# Changing an antibody Fv against an Oenococcus oeni LytTR-type protein

The target was the HTH LytTR-type domain-containing protein from Oenococcus oeni.

Target sequence: MKISFLSNNRLSENEVIVQVTAHDYSDNVNQLIAYIEEYKHFDQIISINVGNAIKFINQDSLVAIEVYGDELRFFSEKTAYTTRGRLYKTLEKLDRRFVQIARGTVININYLQSLEAGFSGNMTAIMKNDRKINVSRRYLINLKERLGL

Starting antibody Fv: VH: EVQLLESGGGVVQPGGSLRLSCAASGFTFSTHTMNWVRQAPGRGLEWVSAIDVLDGPTYYADSVKGRFTISRDNSKNTLYLQMNSLRAEDTAVYYCAKLFSLVIEPGQIKPSTYWGQGTLVTVSS VL: DIVMTQSPLSLPVTPGEPASISCRSSQSVDLSNAFILLDWYLQKPGQSPQLLIYLGSKRASGVPDRFSGSGSGTDFTLKISRVEAEDVGVYYCMQLLQYPYTFGQGTRLEIK

Backbone model:
Amino acid sequence: MKISFLSNNRLSENEVIVQVTAHDYSDNVNQLIAYIEEYKHFDQIISINVGNAIKFINQDSLVAIEVYGDELRFFSEKTAYTTRGRLYKTLEKLDRRFVQIARGTVININYLQSLEAGFSGNMTAIMKNDRKINVSRRYLINLKERLGL
Amino acid sequence: EVQLLESGGGVVQPGGSLRLSCAASGFTFSTHTMNWVRQAPGRGLEWVSAIDVLDGPTYYADSVKGRFTISRDNSKNTLYLQMNSLRAEDTAVYYCAKLFSLVIEPGQIKPSTYWGQGTLVTVSS
Amino acid sequence: DIVMTQSPLSLPVTPGEPASISCRSSQSVDLSNAFILLDWYLQKPGQSPQLLIYLGSKRASGVPDRFSGSGSGTDFTLKISRVEAEDVGVYYCMQLLQYPYTFGQGTRLEIK
Repeated sequence: MKISFLSNNRLSENEVIVQVTAHDYSDNVNQLIAYIEEYKHFDQIISINVGNAIKFINQDSLVAIEVYGDELRFFSEKTAYTTRGRLYKTLEKLDRRFVQIARGTVININYLQSLEAGFSGNMTAIMKNDRKINVSRRYLINLKERLGL
Repeated sequence: EVQLLESGGGVVQPGGSLRLSCAASGFTFSTHTMNWVRQAPGRGLEWVSAIDVLDGPTYYADSVKGRFTISRDNSKNTLYLQMNSLRAEDTAVYYCAKLFSLVIEPGQIKPSTYWGQGTLVTVSS
Repeated sequence: DIVMTQSPLSLPVTPGEPASISCRSSQSVDLSNAFILLDWYLQKPGQSPQLLIYLGSKRASGVPDRFSGSGSGTDFTLKISRVEAEDVGVYYCMQLLQYPYTFGQGTRLEIK
């Protein structure tokens, strides 16, 4: 089986086209098509290396990503995962639910519960898992625009 | 329905103490900054104190620093104000308030700003 | 501390006529050109303050569209296009940029 990737910038960011070419429609081709059709539940999944293991994280469950030294910490509803990586590259792979709110912090706006005014010109994001995250002044415009304010 | 119900006001002599309570319901109390605001009879509004979300830091107006202590019990959804070394100028209606907050709901963002009915503190010699 | 100065302090109005209240802050209450941290409240006689306008210009739920807020930086205005009898009370602006939160002195609106 030969697999190739072709970049097509006319597709939307989360759109993928898969084409299966074979001599005849066989049982093996039918099983492959069925497997590919089930794969669309994984379109929202990212993989990260955690130690010697690969973890698959559904973006729907991802609450926030934070920089910790040279590592990224991925917070889901119940757990956290740590891997090496760069925040901006990770953000490029995520859909529009994710917005940067500080130099080292990205949140999923679907998990944003409220915005609270802080003292001394700060704003605080309260997440639905009760995490408190400060919003940096530089990133307030991004958050305002994404929320339609 | 959001409710903030203050209690603990009364008449006290200068130098005395009172503890105000505010029972909160209808919202997730622990994840919101809570405030005390007072209004002397016939006068304007004066912010007194705030306590940040969860068990966060406390803040005070200069006029009450060192004499008043704000606290919260998130398990009982209750805000407190311990007032010590009371002075005549502390005479006021004291409001429990949930001030600036923008709550994100499906399809809308709205302010979550609420005031209690107030409790009167009278400090008279 | 940010000083909030309201004008006028007393505002007698004929029913059906417009009213305008000015609020000036001693420093900008714009948070990074993103959020205007200024509220307007109405305190009706014998009642707690109620929110009219938040973020400088947005009407709170249930507030009639005859109320409008405008301004940015240090200069803000509350307008009532046609004053009604139930609008009687004291109007306060408040900044929420930094502690201590501070209020204007209040504007008492009365029917002539």

Every structure and binding outcome here was predicted by computation, and none was measured.

## Heavy His32Lys, Asp55Arg and Ser101Gly

Heavy His32Lys, Asp55Arg and Ser101Gly, numbered sequentially along the chain, were together predicted to strengthen binding over the starting design. Heavy His32 and Ser101 had both hydrogen-bonded to target Glu116. Those bonds disappeared, but Lys32 still lay against the glutamate, heavy Lys98 gained a salt bridge to it, and heavy Leu102 settled against target Leu115. Position 55 made no lasting contact either way.

Pairing the glutamate with positive charge may have outweighed the losses, which included contacts with target Gln113 and Ile126. This mutant became the reference, the design on which further changes were made.

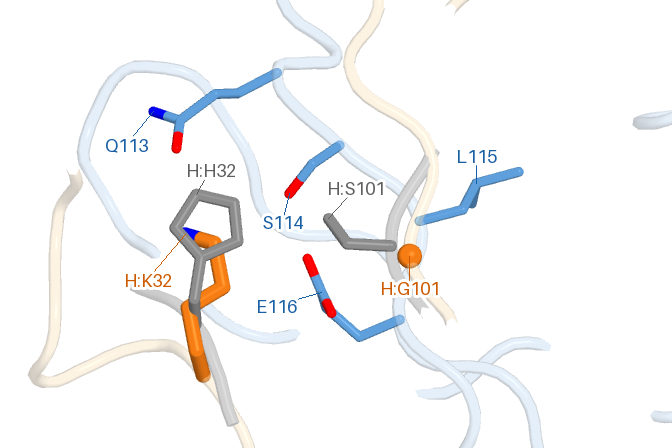
Heavy His32Lys and Ser101Gly beside target Leu115 and Glu116, with old side chains in gray, new ones in orange and target residues in blue. These views use one predicted model apiece and draw its polar contacts as dashes; the text follows the consensus of the predictions, so the two can differ.

## Heavy Val103Ile and Ser112Ala, light Tyr101Asp

Predicted affinity decreased with heavy Val103Ile, heavy Ser112Ala and light Tyr101Asp. Heavy position 103 grazed target Gln113 and Ser114 as before, while the other two positions lost faint contacts with target Glu116 and Ala117. Such small differences explained little, although a new carboxylate in the neighborhood of Glu116 might have been unfavorable. The reference stood.

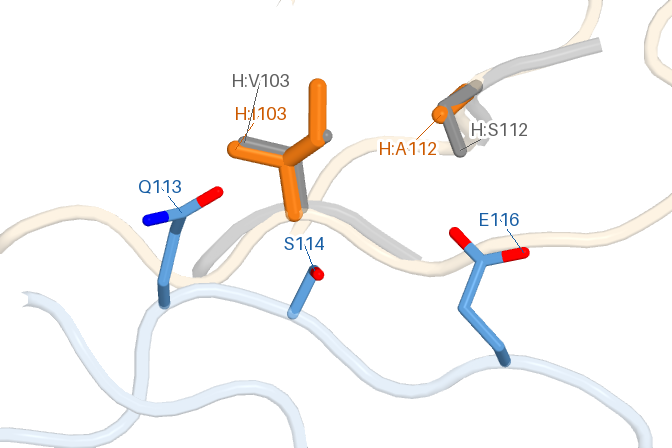
Heavy Val103Ile and Ser112Ala with target Gln113, Ser114 and Glu116.

## Light Phe35Gly, Leu97Gln and Tyr101Ile

The mutant carrying light Phe35Gly, Leu97Gln and Tyr101Ile was predicted to bind far more weakly and was dropped. It could not be placed reliably on the target, so only the old contacts offered clues. Light Phe35 had nestled among target Met123, Leu140, Lys144 and Leu149, light Leu97 had shared a backbone hydrogen bond with target Gly121, and light Tyr101 had brushed target Ala117. Removing the ring from a largely hydrophobic patch was one plausible cause.

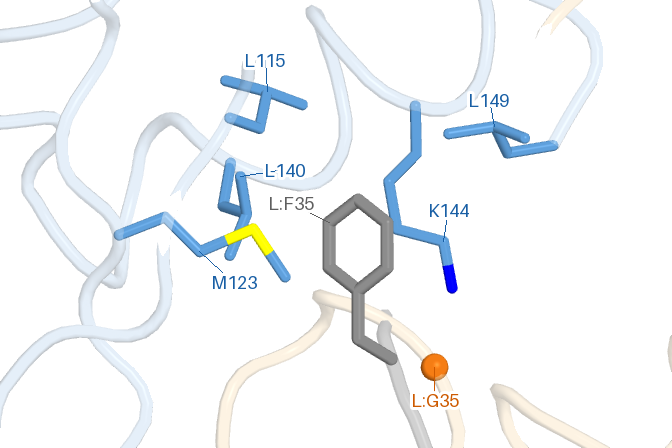
Light Phe35Gly among target Leu115, Met123, Leu140, Lys144 and Leu149.

## Heavy Tyr59Arg, light Leu31Ile and Ser32Val

Combining heavy Tyr59Arg with light Leu31Ile and Ser32Val was predicted to be neutral. The arginine rested on target Phe119 as the tyrosine had. Light Ile31 kept target Leu140 and traded Gly121 for Arg137, while light Val32 only skimmed Arg137 and light Ala34 lost target Ile141. Contacts seemed mostly reshuffled, and the reference stayed.

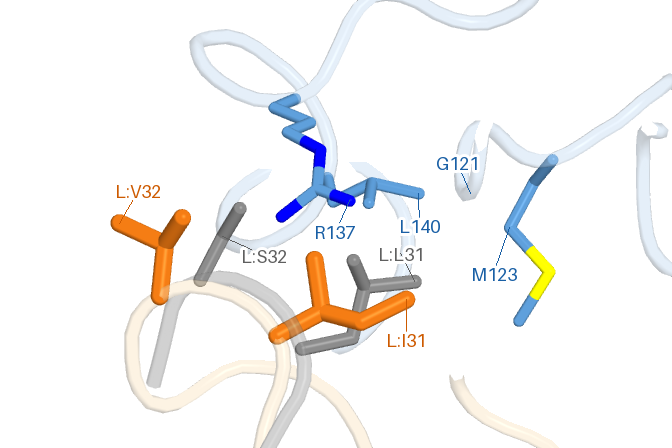
Light Leu31Ile and Ser32Val near target Gly121, Arg137 and Leu140.

## Light Tyr101Phe

Light Tyr101Phe alone left predicted affinity about the same. The tyrosine had hardly reached target Ala117, and the phenylalanine had no consistent target partner. The hydroxyl therefore appeared dispensable, though this did not test the need for the ring. The change was not kept.

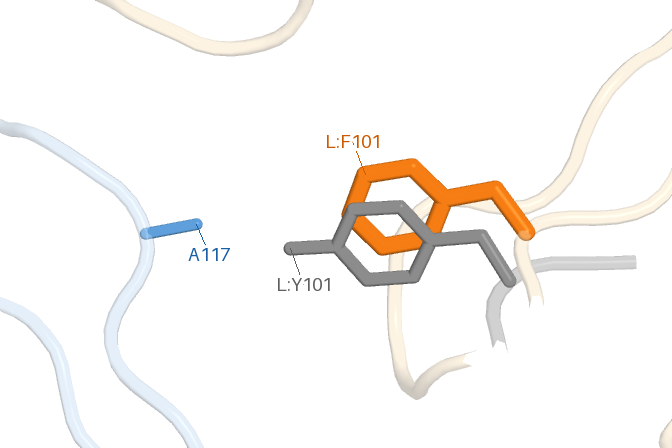
Light Tyr101Phe beside target Ala117.

## Light Phe35Asp

Light Phe35Asp was predicted to destabilize the complex greatly. Where the ring had touched target Met123, Leu140, Lys144 and Leu149, the aspartate reached only Leu140, and light Leu31 lost its own contact with that leucine.

This single change isolated the importance of Phe35. A short, charged side chain covers little nonpolar surface and is costly to take out of water, and nearby target Lys144 apparently did not compensate. The phenylalanine stayed.

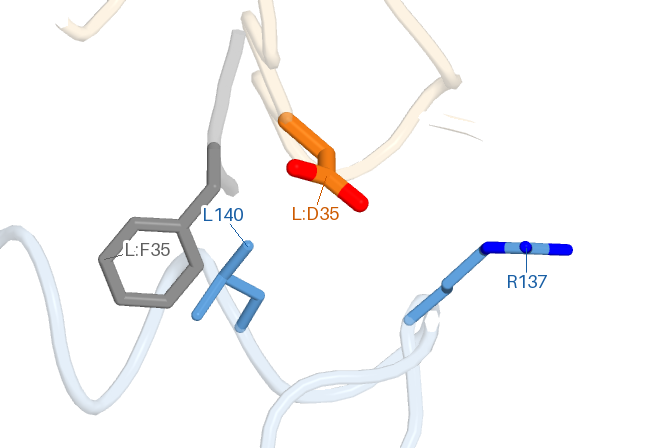
Light Phe35Asp near target Arg137 and Leu140, with the old binder overlaid on the new pose.

## Heavy Leu102Pro

Heavy Leu102Pro was predicted to be strongly deleterious and was discarded. The leucine had both leaned on target Leu115 and joined it through a hydrogen bond between their backbones. Proline lacks an amide hydrogen and restricts backbone shape, so it probably disrupted this pairing, although the mutant gave no trustworthy bound structure to check.

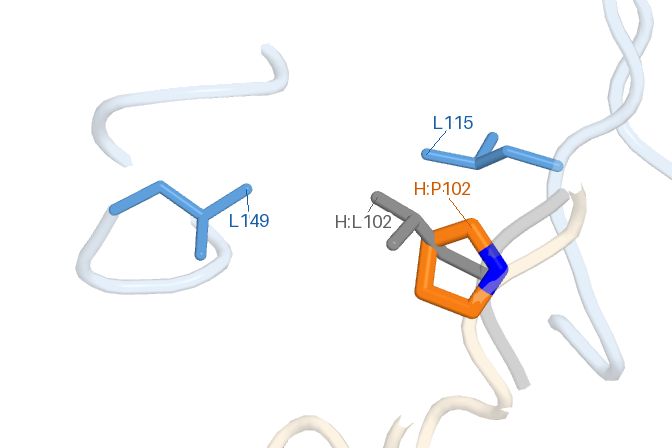
Heavy Leu102Pro with target Leu115 and Leu149.

## Light Ser32Ala

With light Ser32Ala, predicted affinity increased. Both serine and alanine sat against target Arg137, so the contacts did not explain the gain. Perhaps it helped to shed a hydroxyl that made no hydrogen bond to the target while staying small; the bulkier valine had brought no gain, albeit alongside other changes. This mutant became the reference.

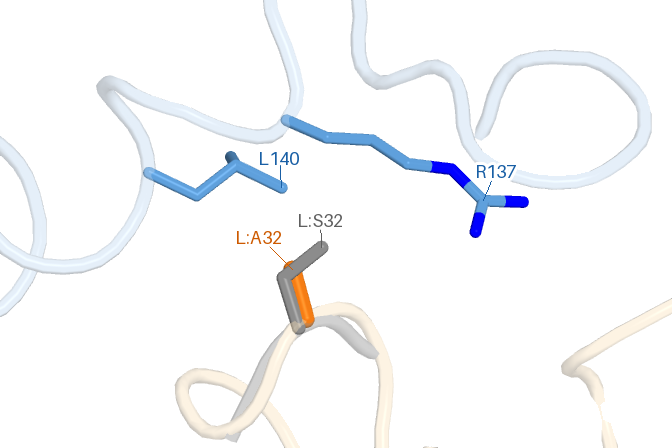
Light Ser32Ala beside target Arg137 and Leu140.

## Heavy Val53Phe and light Leu37Met

Heavy Val53Phe with light Leu37Met was predicted to bind about as tightly as the reference. Heavy Phe53 kept target Lys132 and added Thr124, light Met37 reached target Met123, and heavy Thr33 gained a hydrogen bond to the backbone of target Ala117. Contacts with target Asp130 and Gly121 were lost elsewhere, possibly cancelling these gains. Neither change was carried forward.

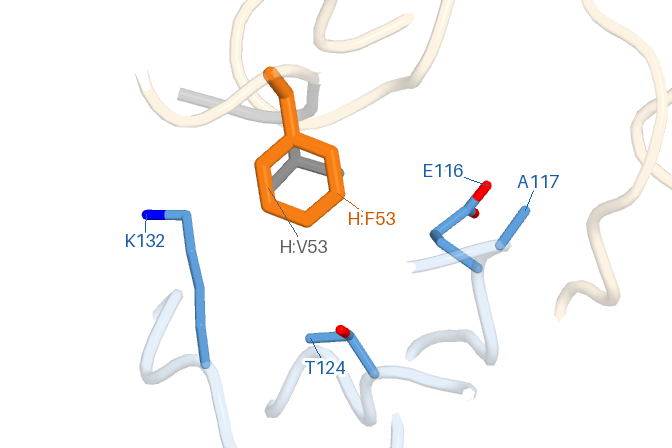
Heavy Val53Phe with target Glu116, Ala117, Thr124 and Lys132.

## Heavy Tyr59Phe and Ile104His, light Ala34Lys

Predicted affinity fell sharply with heavy Tyr59Phe, heavy Ile104His and light Ala34Lys. Heavy Phe59 still met target Phe119. Heavy His104 kept the backbone bond to target Gln113 and contacts with target Leu112 and Leu147, even adding a hydrogen bond to the Leu112 backbone.

Light Ala34, however, had fitted against target Leu140 and Ile141, its backbone bonded to target Lys144. The new lysine merely grazed Lys144, and light Ala32 lost target Arg137. Crowding or charge repulsion there was plausible, as was a cost for setting polar histidine among leucines. All three changes were dropped.

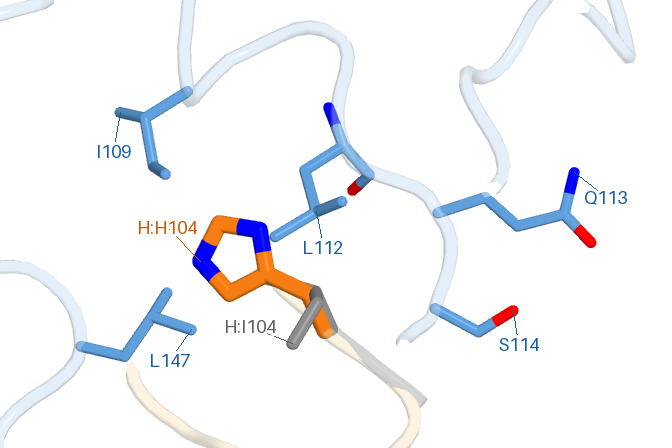
Heavy Ile104His among target Ile109, Leu112, Gln113 and Leu147.

## Light Leu31Asn and Ala34Arg

Light Leu31Asn and Ala34Arg were together predicted to weaken binding. The asparagine gave up the leucine's contacts with target Gly121 and Leu140. The arginine retained Leu140 but lost target Ile141 and the hydrogen bond to target Lys144. This surface seemed to prefer nonpolar partners, though the two effects could not be separated. The reference held.

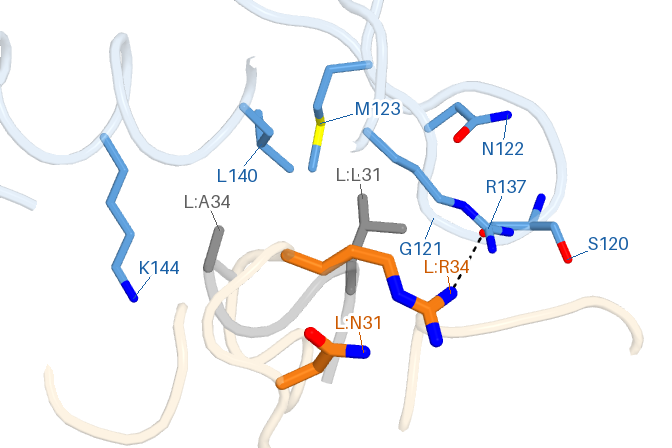
Light Leu31Asn and Ala34Arg near target Gly121, Leu140 and Lys144.

## Heavy Phe100Leu and Gly101Leu, light Asn33Ser

Heavy Phe100Leu and Gly101Leu, joined by light Asn33Ser, were predicted to destabilize the complex severely. Heavy Phe100 had covered target Glu116, Ala117 and Met123, whereas Leu100 lay on Ser114 and Glu116. Heavy Leu101 made only glancing contacts, and light position 33 remained marginal.

Around target Glu116, the heavy Lys98 salt bridge and Lys32 contact vanished, and negatively charged heavy Asp52 came close. New hydrogen bonds from heavy Thr31 and Thr33 apparently could not offset this rearrangement, and the mutant was set aside.

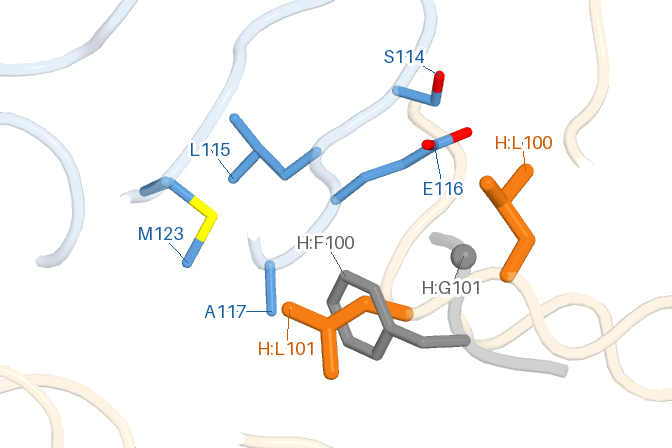
Heavy Phe100Leu and Gly101Leu near target Ser114, Glu116, Ala117 and Met123, with the old binder overlaid on the new pose.

## Heavy Phe100Glu and Leu102Ile

The heavy Phe100Glu and Leu102Ile mutant was predicted to bind much more weakly. Ile102 preserved both the backbone bond and the packing with target Leu115, but Glu100 lost target Met123 and scarcely reached Glu116 and Ala117. Replacing an aromatic ring with an acid beside another acid looked the likelier cause, though it was not tested alone. Neither change was kept.

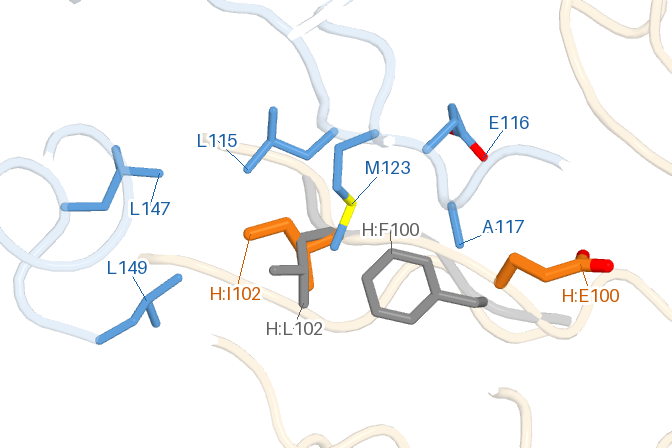
Heavy Phe100Glu and Leu102Ile with target Leu115, Glu116, Ala117 and Met123.

## Heavy Ile109Val

Heavy Ile109Val was predicted to be neutral. Valine touched target Leu147 and Leu149 just as isoleucine had, suggesting that a slightly smaller hydrophobic side chain sufficed. The reference kept its isoleucine.

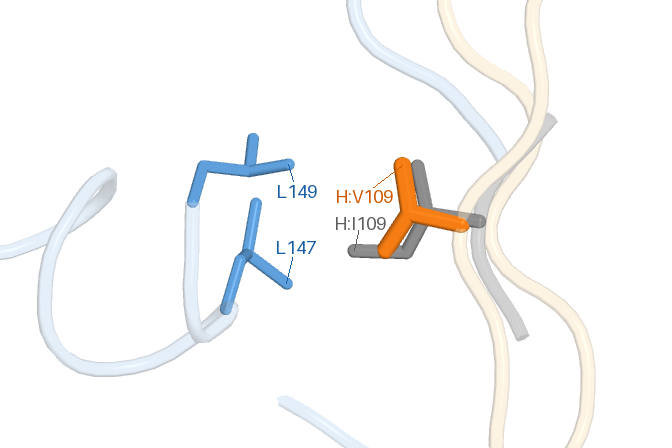
Heavy Ile109Val beside target Leu147 and Leu149.

## Heavy Asp52Tyr and Leu102Ile, light Phe35Met

Together, heavy Asp52Tyr, heavy Leu102Ile and light Phe35Met were predicted to be deleterious. Heavy Tyr52 added target Gly118 to the existing Phe119 contact, and heavy Ile102 held its backbone bond while its packing shifted from target Leu115 to Leu149. Light Met35 kept target Met123 and Leu140 but missed Lys144 and Leu149.

A flexible methionine may have filled this patch less fully than a ring, although contacts with target Asp130 and Lys132 also disappeared. The reference was unchanged.

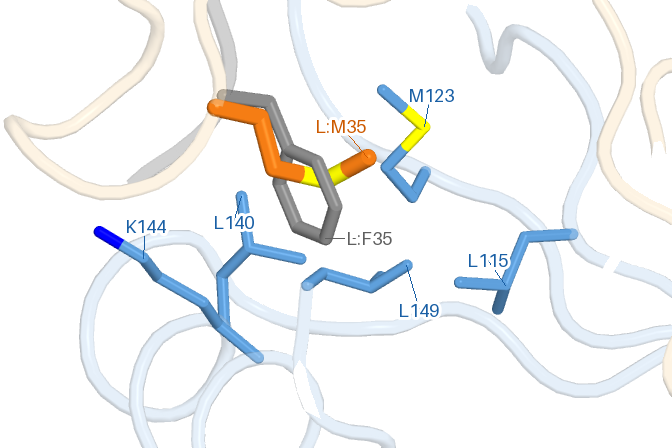
Light Phe35Met among target Met123, Leu140, Lys144 and Leu149.

## Heavy Leu54Phe and Tyr59Phe, light Leu31Pro

Predicted affinity hardly moved with heavy Leu54Phe, heavy Tyr59Phe and light Leu31Pro. Heavy Phe54 reached target Asp130 as well as Lys132, heavy Phe59 stayed on target Phe119, and light Pro31 exchanged target Leu140 for Arg137. Gains elsewhere, including a salt bridge from heavy Asp52 to target Lys132, may have balanced packing lost by heavy Thr31, heavy Lys32 and light Ala32. These changes were not adopted.

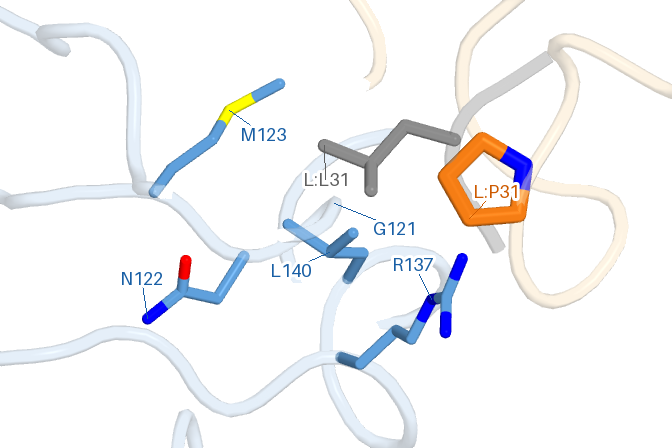
Light Leu31Pro near target Gly121, Arg137 and Leu140.

## Heavy Pro57Thr and Tyr59Asp

Heavy Pro57Thr with Tyr59Asp was predicted to stabilize the complex. Both positions touched target Phe119 before and after, and the gains appeared elsewhere. The heavy Ser30 backbone hydrogen-bonded to target Lys132, heavy Thr33 bonded to the backbone of target Ala117, and heavy Val53 met target Thr124. The pair may have let the neighboring loops seat better, though neither change could be credited alone. Both entered the reference.

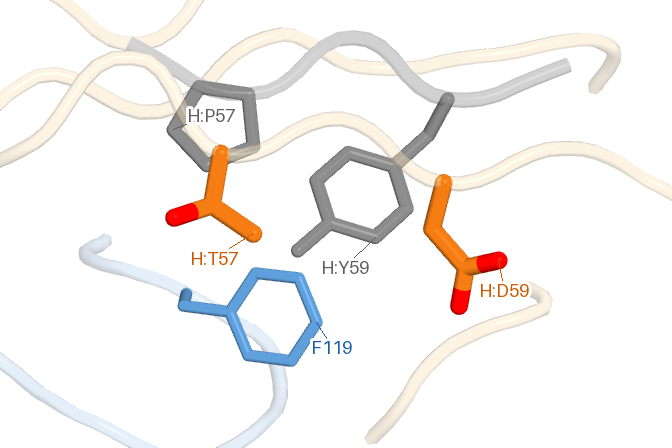
Heavy Pro57Thr and Tyr59Asp beside target Phe119.

## The changes carried forward

The best design overall combined heavy His32Lys, Asp55Arg, Pro57Thr, Tyr59Asp and Ser101Gly with light Ser32Ala. It was predicted to bind far more tightly than the starting Fv, and its interface was modelled with confidence.

Final sequence: VH: EVQLLESGGGVVQPGGSLRLSCAASGFTFSTKTMNWVRQAPGRGLEWVSAIDVLRGTTDYADSVKGRFTISRDNSKNTLYLQMNSLRAEDTAVYYCAKLFGLVIEPGQIKPSTYWGQGTLVTVSS VL: DIVMTQSPLSLPVTPGEPASISCRSSQSVDLANAFILLDWYLQKPGQSPQLLIYLGSKRASGVPDRFSGSGSGTDFTLKISRVEAEDVGVYYCMQLLQYPYTFGQGTRLEIK

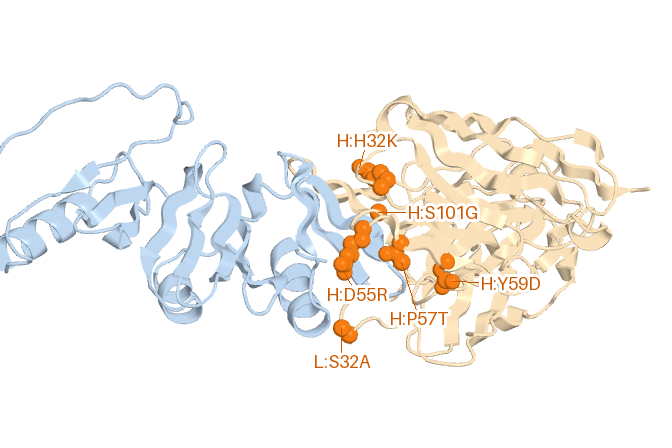
The whole final complex, with the target in pale blue, the binder in pale orange and side chains that differed from the start as orange spheres.

## What this target wanted from a binder

On the light chain, the predictions favored phenylalanine at position 35, against target Met123, Leu140, Lys144 and Leu149. Around it they favored a nonpolar residue at 31 and small alanines at 32 and 34, facing the target helix that carried Arg137 and Leu140.

On the heavy chain, they favored backbone pairing of Leu102 and Ile104 with target Leu115 and Gln113, an aromatic ring at 100, and isoleucine or valine at 109. Target Glu116 was best served by heavy Lys32 and Lys98 together with Gly101. Heavy position 59, on target Phe119, accepted varied side chains and did best as aspartate paired with Thr57.

The predictions argued most directly against aspartate at light 35 and proline at heavy 102. From combined changes only, they also disfavored long, positively charged side chains at light 34, loss of the ring at heavy 100, and bulk at heavy 101.